# What one helical face of a DRTGG domain asks of a small binder

The surface in question is a patch of neighbouring helices on the target. It is largely greasy, with a few polar groups and a lysine at its edge. The target is a DRTGG domain-containing protein from a Clostridiaceae bacterium, and the binder is an 85-residue helical minibinder. Everything here, structures and outcomes alike, is computed and not measured at the bench.

Target sequence: MAYQINHPLKVEEVISALSLNLITDIYDNREVSTGYCCDMLSWVISKLEATACWFTILNSLNVIAVATLSDCPMVVITECEGQIDPNVIVKAKEERVVICSTPMNSFMAACALHNLFNSSSED

Starting binder sequence: NKIGKKLLIKAFKELVKVRKEVEGNEELRRKLKKRLDRIEKLLWEVLMKGATEEIVEEIVKLFEEVAELYKEVKEFVKELKKELN

Structure prediction before any mutation:
């Protein structure tokens, strides 16, 4: 069954609303209409949807390779204050992969994104 | 021939699908495990370092061997060979 949302978001909107630390640039400010929480990289390659915000605790070069292959609109590294190997950051910028970090765990970050997708335009 | 991004994703999808489908059949899972593990390692090598003709040939051969033991893979093997030719 497909995940249902009230409205899609742009990468910039997700970053602002969830107070994410932006590690790279936003580049094309792509559309985000779902999320995905997974740290098994071969599984991510198999299942990641084209408009998914990908939440993972991993912060290695392999994450960049997966995001590049999958053409992922953004990666949010969870349980992370922003300390990321400079080599990973350089590679992410080279491949134009959007990397953010957050101290939230993946469950809390995913819940926040869900609430944002389904928020009312009324307060 | 080299494996493009689209075919590489399809190969990972097939690998994951096969692992899931055989999960409840211990005999088949055991027979396929070594080949599936090797395929995964080679697919990762392609992703991280790029393909060589030798790596691509080994991937095709391994998927063919999987298809002989688990016939549901035969259609993917046909697609794989077609895309690489």
């Amino acid at each position: 069954m497909a995940y249902q949302i009230n409205h899609p978001l742009k990468v910039e909107e997700v970053i602002s609303a969830l107070s994410l630390n932006l590690i790279t640039d936003i580049y094309d400010n792509r559309e985000v209409s779902t999320g995905y929480c997974c740290d098994m990289l071969s599984w991510v390659i198999s299942k990641l949807e084209a408009t998914a915000c990908w939440f993972t605790i991993l912060n290695s070069l392999n994450v960049i390779a997966v995001a590049t292959l999958s053409d992922c609109p953004m990666v949010v590294i969870t349980e992370c204050e922003g300390q990321i190997d400079p080599n990973v950051i350089v590679k992410a910028k080279e491949e134009r992969v959007v990397i953010c970090s957050t101290p939230m765990n993946s469950f809390m970050a995913a819940c926040a994104l869900h609430n944002l997708f389904n928020s009312s335009s009324e307060d | 021939n080299k494996i493009g991004k689209k075919l590489l994703i399809k190969a990972f999808k097939e690998l994951v699908k096969v692992r899931k489908e055989v999960e409840g059949n211990e005999e088949l899972r055991r027979k396929l495990k070594k080949r599936l593990d090797r395929i995964e390692k080679l697919l990762w090598e392609v992703l991280m370092k790029g393909a060589t003709e030798e790596i691509v040939e080994e991937i095709v051969k391994l998927f063919e061997e999987v298809a002989e033991l688990y016939k549901e893979v035969k259609e993917f093997v046909k697609e794989l060979k077609k895309e690489l030719n």

Look at the starting model. The binder's first helix lays Lys5, Leu8 and Ile9 against target Leu69, Phe12 against target Ser42 and Ile45, and Val16 against target Trp43 and Ser46. Lys13 also hydrogen-bonds to the backbone of target Ser46. On the second helix, Glu40 and Trp44 hydrogen-bond to target Ser42. Trp44 also covers target Leu41, Ile45, Asn62 and Val66, while Leu47 and Met48 share target Ala65, the first reaching Leu69 and the second Asn62.

In each round, swaps are made on the baseline, the best design so far. A variant replaces the baseline only if it is predicted to bind better.

## 1. Val18Ile, Met48Asn and Val66Leu

Binder Met48 sits against target Asn62 and Ala65; binder Val18 and Val66 have no steady target contact. Would you expect these three swaps together to help the binder engage the target?

Result: No, they are predicted to hinder engagement. The baseline stays. The model no longer places the complex reliably, so new contacts can't be read. Perhaps polar Asn48 suits Ala65 less well than Met did, but the round cannot separate the three swaps.

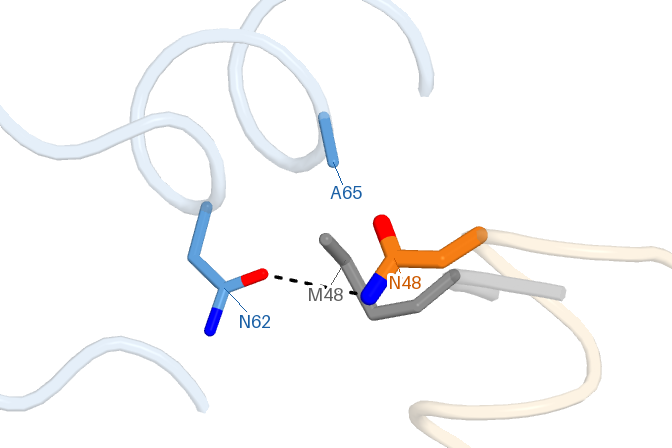
Close-up of Met48Asn, with the old side chain gray, the new one orange, and target Asn62 and Ala65 blue. These views use one predicted model apiece and draw its polar contacts as dashes; the description keeps to bonds found in a majority of the models.

## 2. Ile9Val, Phe12Met and Val16Ala

All three residues line the first helix: Ile9 on target Leu69, Phe12 on Ser42 and Ile45, Val16 on Trp43 and Ser46. Is the triple variant going to bind the target worse?

Result: Yes, far worse by prediction, and the baseline stands. No trustworthy interface remains to inspect. Val and Ala are smaller than what they replace, and Met lacks Phe's aromatic ring, so lost packing is a plausible reason, though not one we can pin on a single swap.

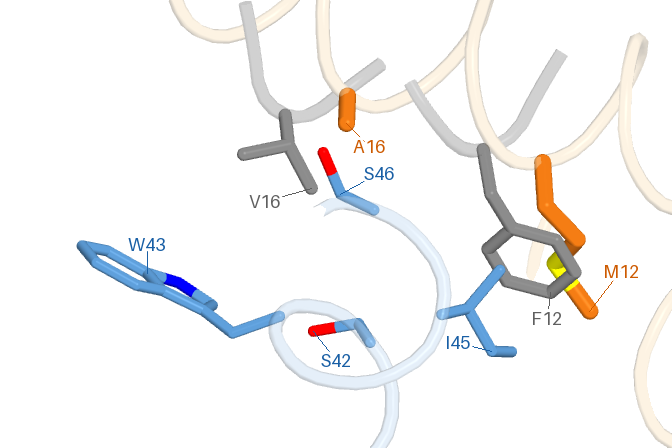
Close-up of Phe12Met and Val16Ala, with target Ser42, Trp43, Ile45 and Ser46.

## 3. Val66Leu

Here is one swap from round 1, now alone. Binder Val66, on the third helix, has no steady contact with the target. Up, down, or flat: how does Val66Leu affect binding?

Result: Up, by prediction, and Leu66 joins the baseline. Leu66 makes no steady target contact either, so the contacts do not explain the gain. Set beside round 1, it suggests that Val18Ile, Met48Asn or the pair did the harm there.

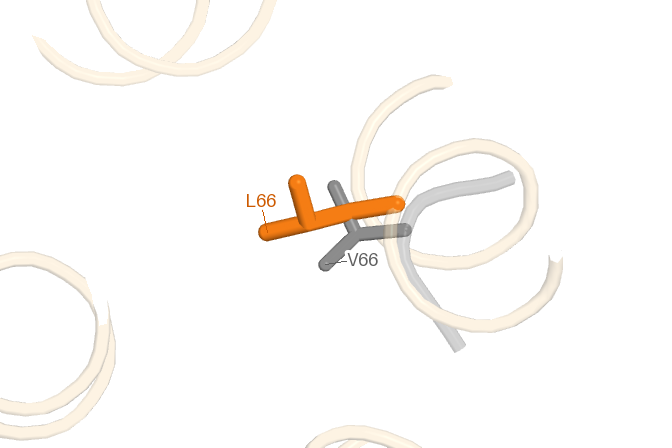
Close-up of Val66Leu, where no target residue is close enough to be drawn.

## 4. Phe12His, Glu40Ala and Leu47Lys

Phe12 packs on target Ser42 and Ile45, Glu40 hydrogen-bonds to Ser42, and Leu47 covers Ala65 and Leu69. Would you expect trading all three to help the binder engage the target?

Result: No, predicted engagement seems about unchanged, so the baseline is kept. The binder shifts its position. His12 now hydrogen-bonds to the backbone of target Ile45 and meets Leu69 and Ser70, Ala40 has little left to touch, and Lys47 lies on Ala65 and Thr68. Binder Lys5 gains a salt bridge with target Glu95 but leaves Leu69, while Lys13 exchanges Ser46 for Asp71. New contacts may be offsetting the lost ones.

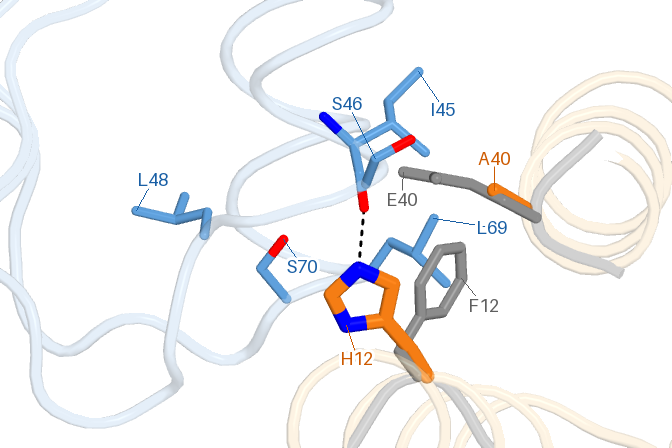
Close-up of Phe12His and Glu40Ala, the old binder laid onto the new pose, with target Ile45, Ser46, Leu48, Leu69 and Ser70.

## 5. Lys20Glu

Binder Lys20, on the first helix, rests on target Trp43. The swap reverses its charge. Is the Lys20Glu variant going to bind the target worse?

Result: No, better, and by a large predicted margin. Glu20 enters the baseline. It still lies against Trp43 and adds a salt bridge with target Lys47. Opposite charges attract, which likely explains the gain: the old lysine had the same charge as Lys47.

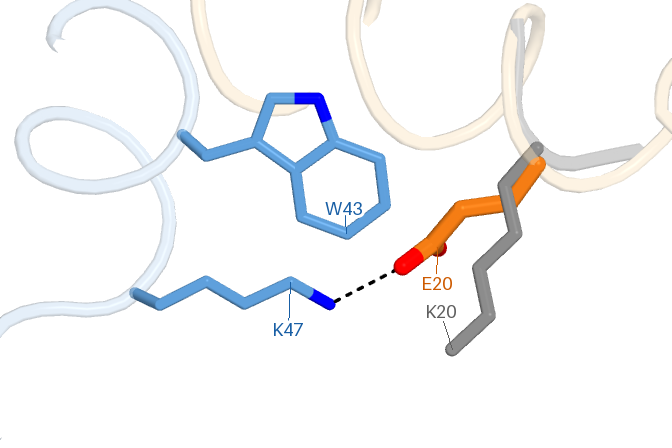
Close-up of Lys20Glu, with target Trp43 and Lys47.

## 6. Ile9Ala, Trp44Phe and Leu47Ile

Ile9 packs on target Leu69. Trp44 covers Leu41, Asn62 and Val66 and hydrogen-bonds to Ser42. Leu47 sits on Ala65 and Leu69. Up, down, or flat: how do these three swaps affect binding?

Result: Down, steeply, in the prediction. The baseline is unchanged, and the variant's contacts are too uncertain to describe. Ala is much smaller than Ile, and Phe cannot make Trp's side-chain hydrogen bond. Either may contribute, but the swaps came together.

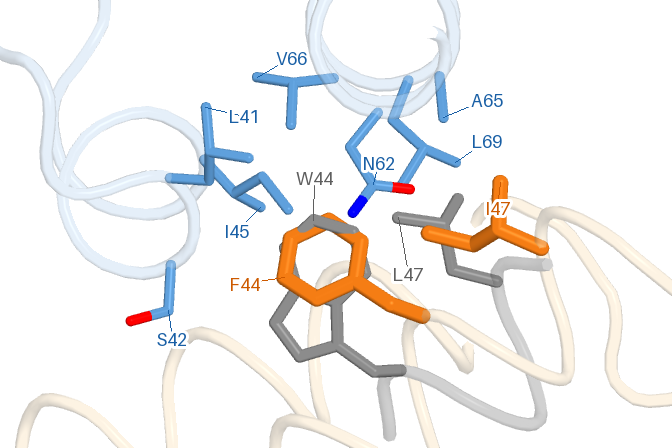
Close-up of Trp44Phe and Leu47Ile, with target Leu41, Ser42, Ile45, Asn62, Ala65, Val66 and Leu69.

## 7. Lys5Leu, Glu20Asp and Glu40Val

Lys5 hydrogen-bonds to the backbone of target Thr68 and packs on Leu69. Glu20 holds Trp43 and Lys47, and Glu40 hydrogen-bonds to Ser42. Would you expect this trio to help the binder engage the target?

Result: No, it is predicted to hinder engagement badly, and the baseline carries on. The model offers no dependable new contacts. Leu5 and Val40 cannot form the side-chain hydrogen bonds they replace, a likely but unseparated cost.

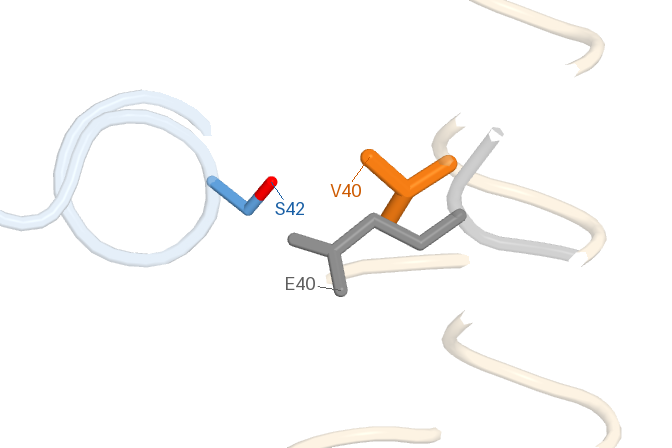
Close-up of Glu40Val, the variant laid onto the earlier design's pose, with target Ser42.

## 8. Ile9Phe, Val16Asn and Glu40Ser

Ile9 meets target Leu69, Val16 meets Trp43 and Ser46, and Glu40 hydrogen-bonds to Ser42. Is this variant going to bind the target worse?

Result: Yes, much worse by prediction, so the baseline remains. Once again the complex is not placed with confidence. Asn16 puts a polar group where a greasy one faced Trp43, which may hurt, but the other two swaps could matter as much.

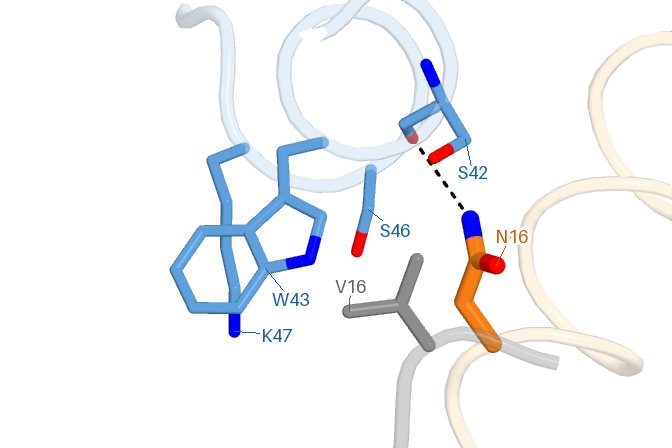
Close-up of Val16Asn, with target Ser42, Trp43, Ser46 and Lys47.

## 9. Glu20Arg, Met48Asn and Ile55Lys

Glu20 packs on target Trp43 and pairs with Lys47, Met48 touches Ala65, and binder Ile55 has no steady target contact. Up, down, or flat: what happens to binding?

Result: Down, with a large predicted loss. The baseline stays, and the new interface can't be read with confidence. Arg20 would bring positive charge towards target Lys47, a probable part of the problem, though not an isolated one.

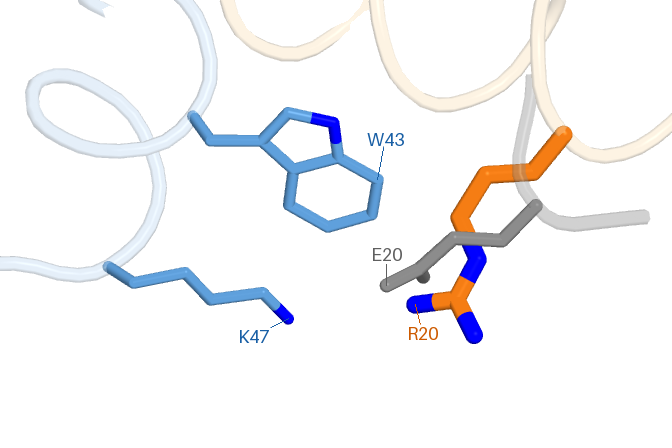
Close-up of Glu20Arg, with target Trp43 and Lys47.

## 10. Glu20Lys, Glu40Asp and Trp44Met

Glu20 pairs with target Lys47 and packs on Trp43, Glu40 hydrogen-bonds to Ser42, and Trp44 spans Leu41, Asn62 and Val66 with a hydrogen bond to Ser42. Would you expect the three swaps to help engagement?

Result: No, they are predicted to hinder it, and the baseline holds. Asp40 keeps the Ser42 hydrogen bond, but Met44 retains only Leu41. Binder Met48 gains Leu61 and Asn62, Arg19 gains Met40, and Leu8 loses Leu69. Lys20 still touches Trp43 yet now sits near target Lys47, and that like-charge repulsion is a reasonable suspect.

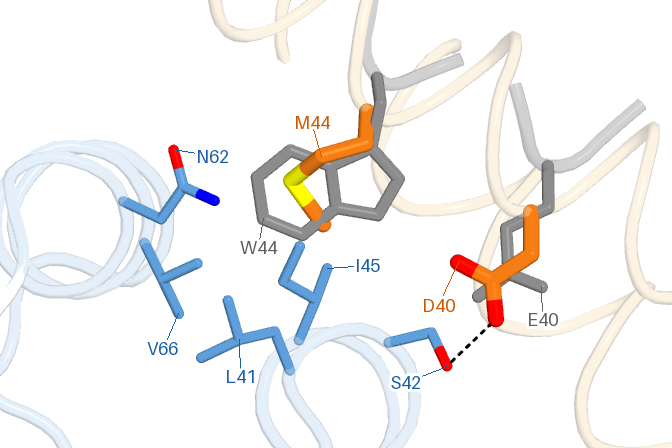
Close-up of Trp44Met and Glu40Asp, with target Leu41, Ser42, Ile45, Asn62 and Val66.

## 11. Phe12His, Lys13Tyr and Glu20His

Phe12 lies on target Ser42 and Ile45, Lys13 hydrogen-bonds to the backbone of Ser46, and Glu20 pairs with Lys47. Is this variant going to bind the target worse?

Result: Yes, far worse in the prediction, leaving the baseline alone. No reliable contacts can be listed. His20 gives up the negative charge that Lys47 favors, one likely cost among three entangled swaps.

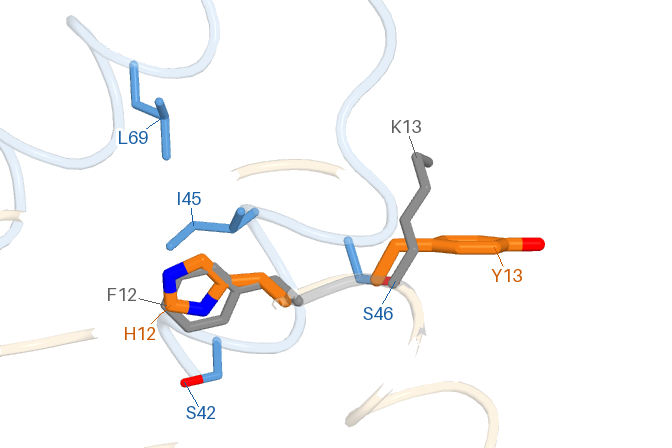
Close-up of Phe12His and Lys13Tyr, the variant laid onto the earlier design's pose, with target Ser42, Ile45, Ser46 and Leu69.

## 12. Glu23Ala, Trp44Met and Ala51Glu

Trp44 has the contacts described in round 10; binder Glu23 and Ala51 have no steady ones. Up, down, or flat: how does the combination affect binding?

Result: Up, by prediction, and all three swaps are carried forward. Met44 again keeps only Leu41, while Met48 adds Leu61 and Asn62 and Val16 adds Ser42. Ala23 and Glu51 still touch nothing steadily. The added packing may make up for what Trp44 gave, but no single swap earns the credit.

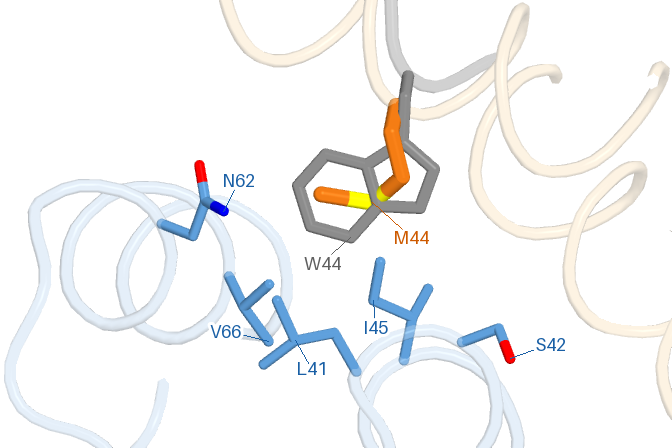
Close-up of Trp44Met, with target Leu41, Ser42, Ile45, Asn62 and Val66.

## 13. Arg19Tyr

Binder Arg19, on the first helix, has no steady target contact in the baseline. Would you expect Arg19Tyr to help this binder engage the target?

Result: No, it is predicted to hinder engagement severely, so Arg19 stays. The model does not settle on a dependable arrangement, and the contacts offer no explanation.

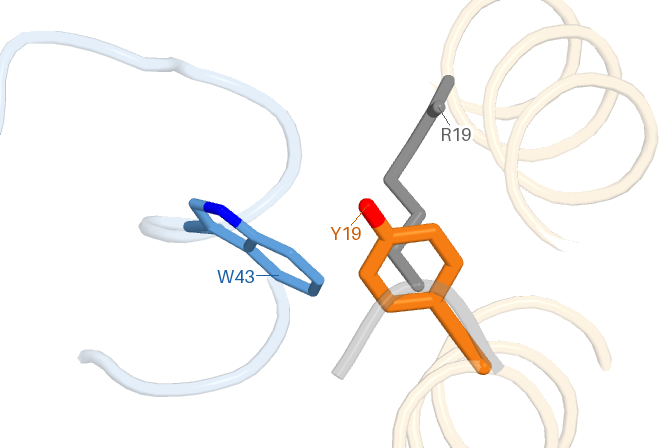
Close-up of Arg19Tyr, with target Trp43.

## 14. Ala11Leu, Arg19Tyr and Lys71Asp

The same tyrosine returns with two companions. None of the three original residues steadily touches the target. Is this variant going to bind the target worse?

Result: No, better, by prediction, and all three swaps enter the baseline. Tyr19 now packs on target Trp43, plausibly as one aromatic side chain against another, and Glu20 gains a hydrogen bond to Trp43. Leu11 and Asp71 make no steady contact, yet Tyr19 did poorly without them, so the company seems to matter.

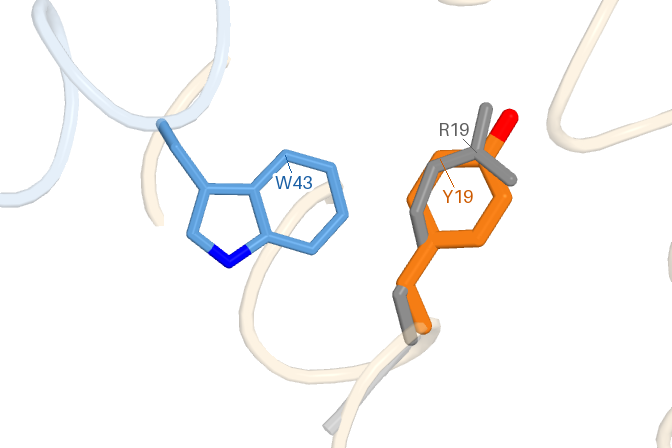
Close-up of Arg19Tyr, with target Trp43.

## 15. Leu47Trp

Binder Leu47, on the second helix, now packs on target Ala65, Val66 and Leu69. Up, down, or flat: how does Leu47Trp affect binding?

Result: Down, by a wide predicted margin; Leu47 stays. Trp47 hydrogen-bonds to the backbone of Ala65 and packs on Ala65, Thr68 and Leu69, but Val66 is lost, and Met48 loses Leu61 and Asn62. The larger side chain probably crowds its neighbours.

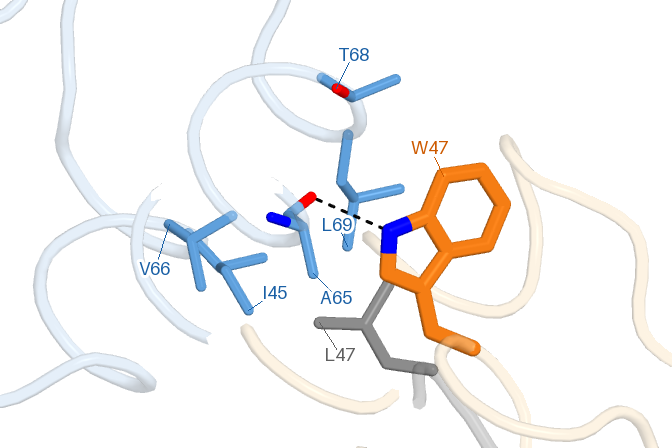
Close-up of Leu47Trp, with target Ile45, Ala65, Val66, Thr68 and Leu69.

## 16. Lys13Ser, Val16Trp and Glu20Trp

Lys13 hydrogen-bonds to the backbone of target Ser46, Val16 packs on Ser42, Trp43 and Ser46, and Glu20 binds Trp43 and Lys47. Would you expect two tryptophans and a serine to help engagement?

Result: No, the prediction is a severe loss, and the baseline is retained. Trp16 does meet Met40, Ser42 and Trp43, with a hydrogen bond to Ser42. But Ser13 hardly reaches Ser46, Trp20 has no steady contact, and Tyr19 loses Trp43. Losing the charge at position 20 likely contributes.

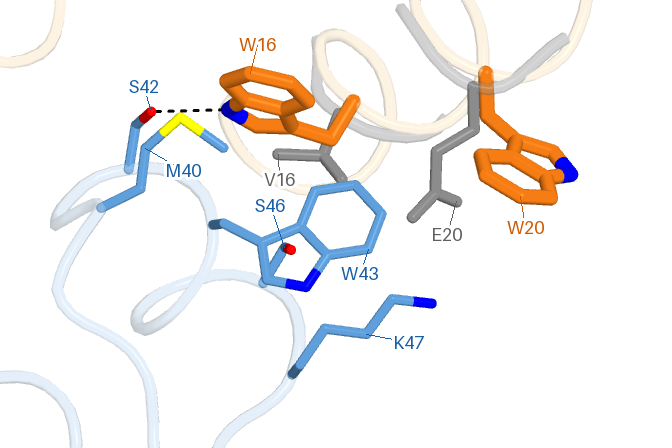
Close-up of Val16Trp and Glu20Trp, with target Met40, Ser42, Trp43, Ser46 and Lys47.

## 17. Phe12Tyr

Phe12 packs on target Ser42 and Ile45. This swap keeps the ring and adds a hydroxyl. Is the Phe12Tyr variant going to bind the target worse?

Result: Yes, far worse by prediction, and Phe12 stays. The new pose is too uncertain to read. A polar hydroxyl may fit poorly where the ring meets greasy Ile45.

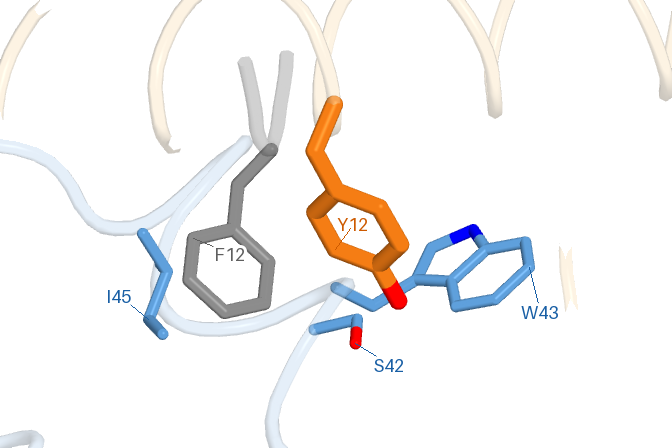
Close-up of Phe12Tyr, the variant laid onto the earlier design's pose, with target Ser42, Trp43 and Ile45.

## 18. Ile9Val, Glu20Arg and Met48Asn

Ile9 packs on target Leu69, Glu20 binds Trp43 and Lys47, and Met48 covers Leu61, Asn62 and Ala65. Up, down, or flat: what do these swaps do to binding?

Result: Down, and far down, in the prediction; the baseline is unchanged. Val9 keeps Leu69. Arg20 keeps its packing on Trp43 but loses the salt bridge, and Asn48 keeps only a hydrogen bond to Asn62. Lost charge pairing and lost greasy contact both look likely, without being separable.

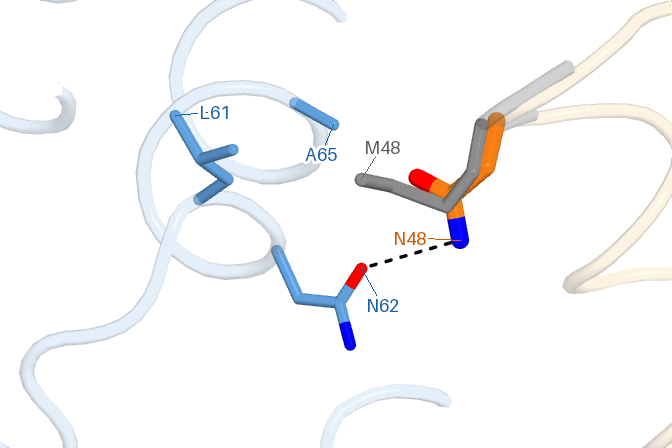
Close-up of Met48Asn, with target Leu61, Asn62 and Ala65.

## What this target wants from a binder

The overall best is the design from round 14, predicted to bind far better than the start. It carries Ala11Leu, Arg19Tyr, Lys20Glu, Glu23Ala, Trp44Met, Ala51Glu, Val66Leu and Lys71Asp.

Final binder sequence: NKIGKKLLIKLFKELVKVYEEVAGNEELRRKLKKRLDRIEKLLMEVLMKGETEEIVEEIVKLFEELAELYDEVKEFVKELKKELN

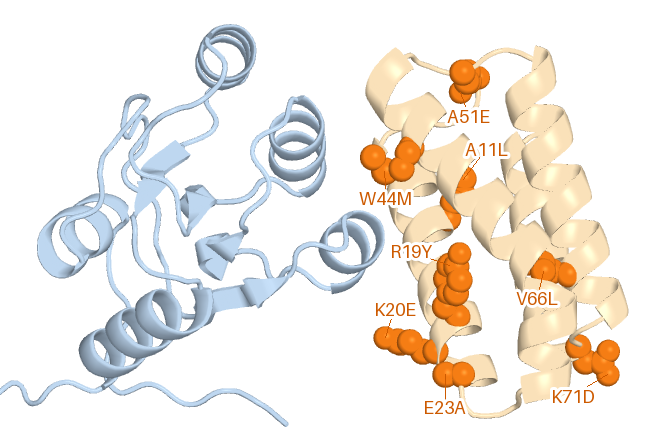
The whole final complex, target pale blue and binder pale orange, with the side chains that differ from the start as orange spheres.

What do the predictions favor? The clearest lesson is a negative charge at binder position 20, beside target Lys47. Glu won there alone, and every later replacement sat in a losing group. On the first helix, keep Phe at 12: Tyr alone fails, and His at best breaks even, in company and in a shifted pose. Greasy, mid-sized side chains at 9 and 16 suit target Leu69 and Trp43, and Lys13 suits the Ser46 backbone, though those positions were only tested in groups.

On the second helix, Leu at 47 fits and Trp is too much. Met at 48 looks better than Asn, which lost in all three of its groups. An acid at 40 can hold Ser42, but its own worth is unproven. Position 44 accepts Met in the right company, and Tyr at 19 likewise depends on its partners. Avoid positive charge near Lys47, polar groups on the greasy patch and oversized side chains at 47. And remember Val66Leu: a residue that touches nothing on the target can still shift the prediction.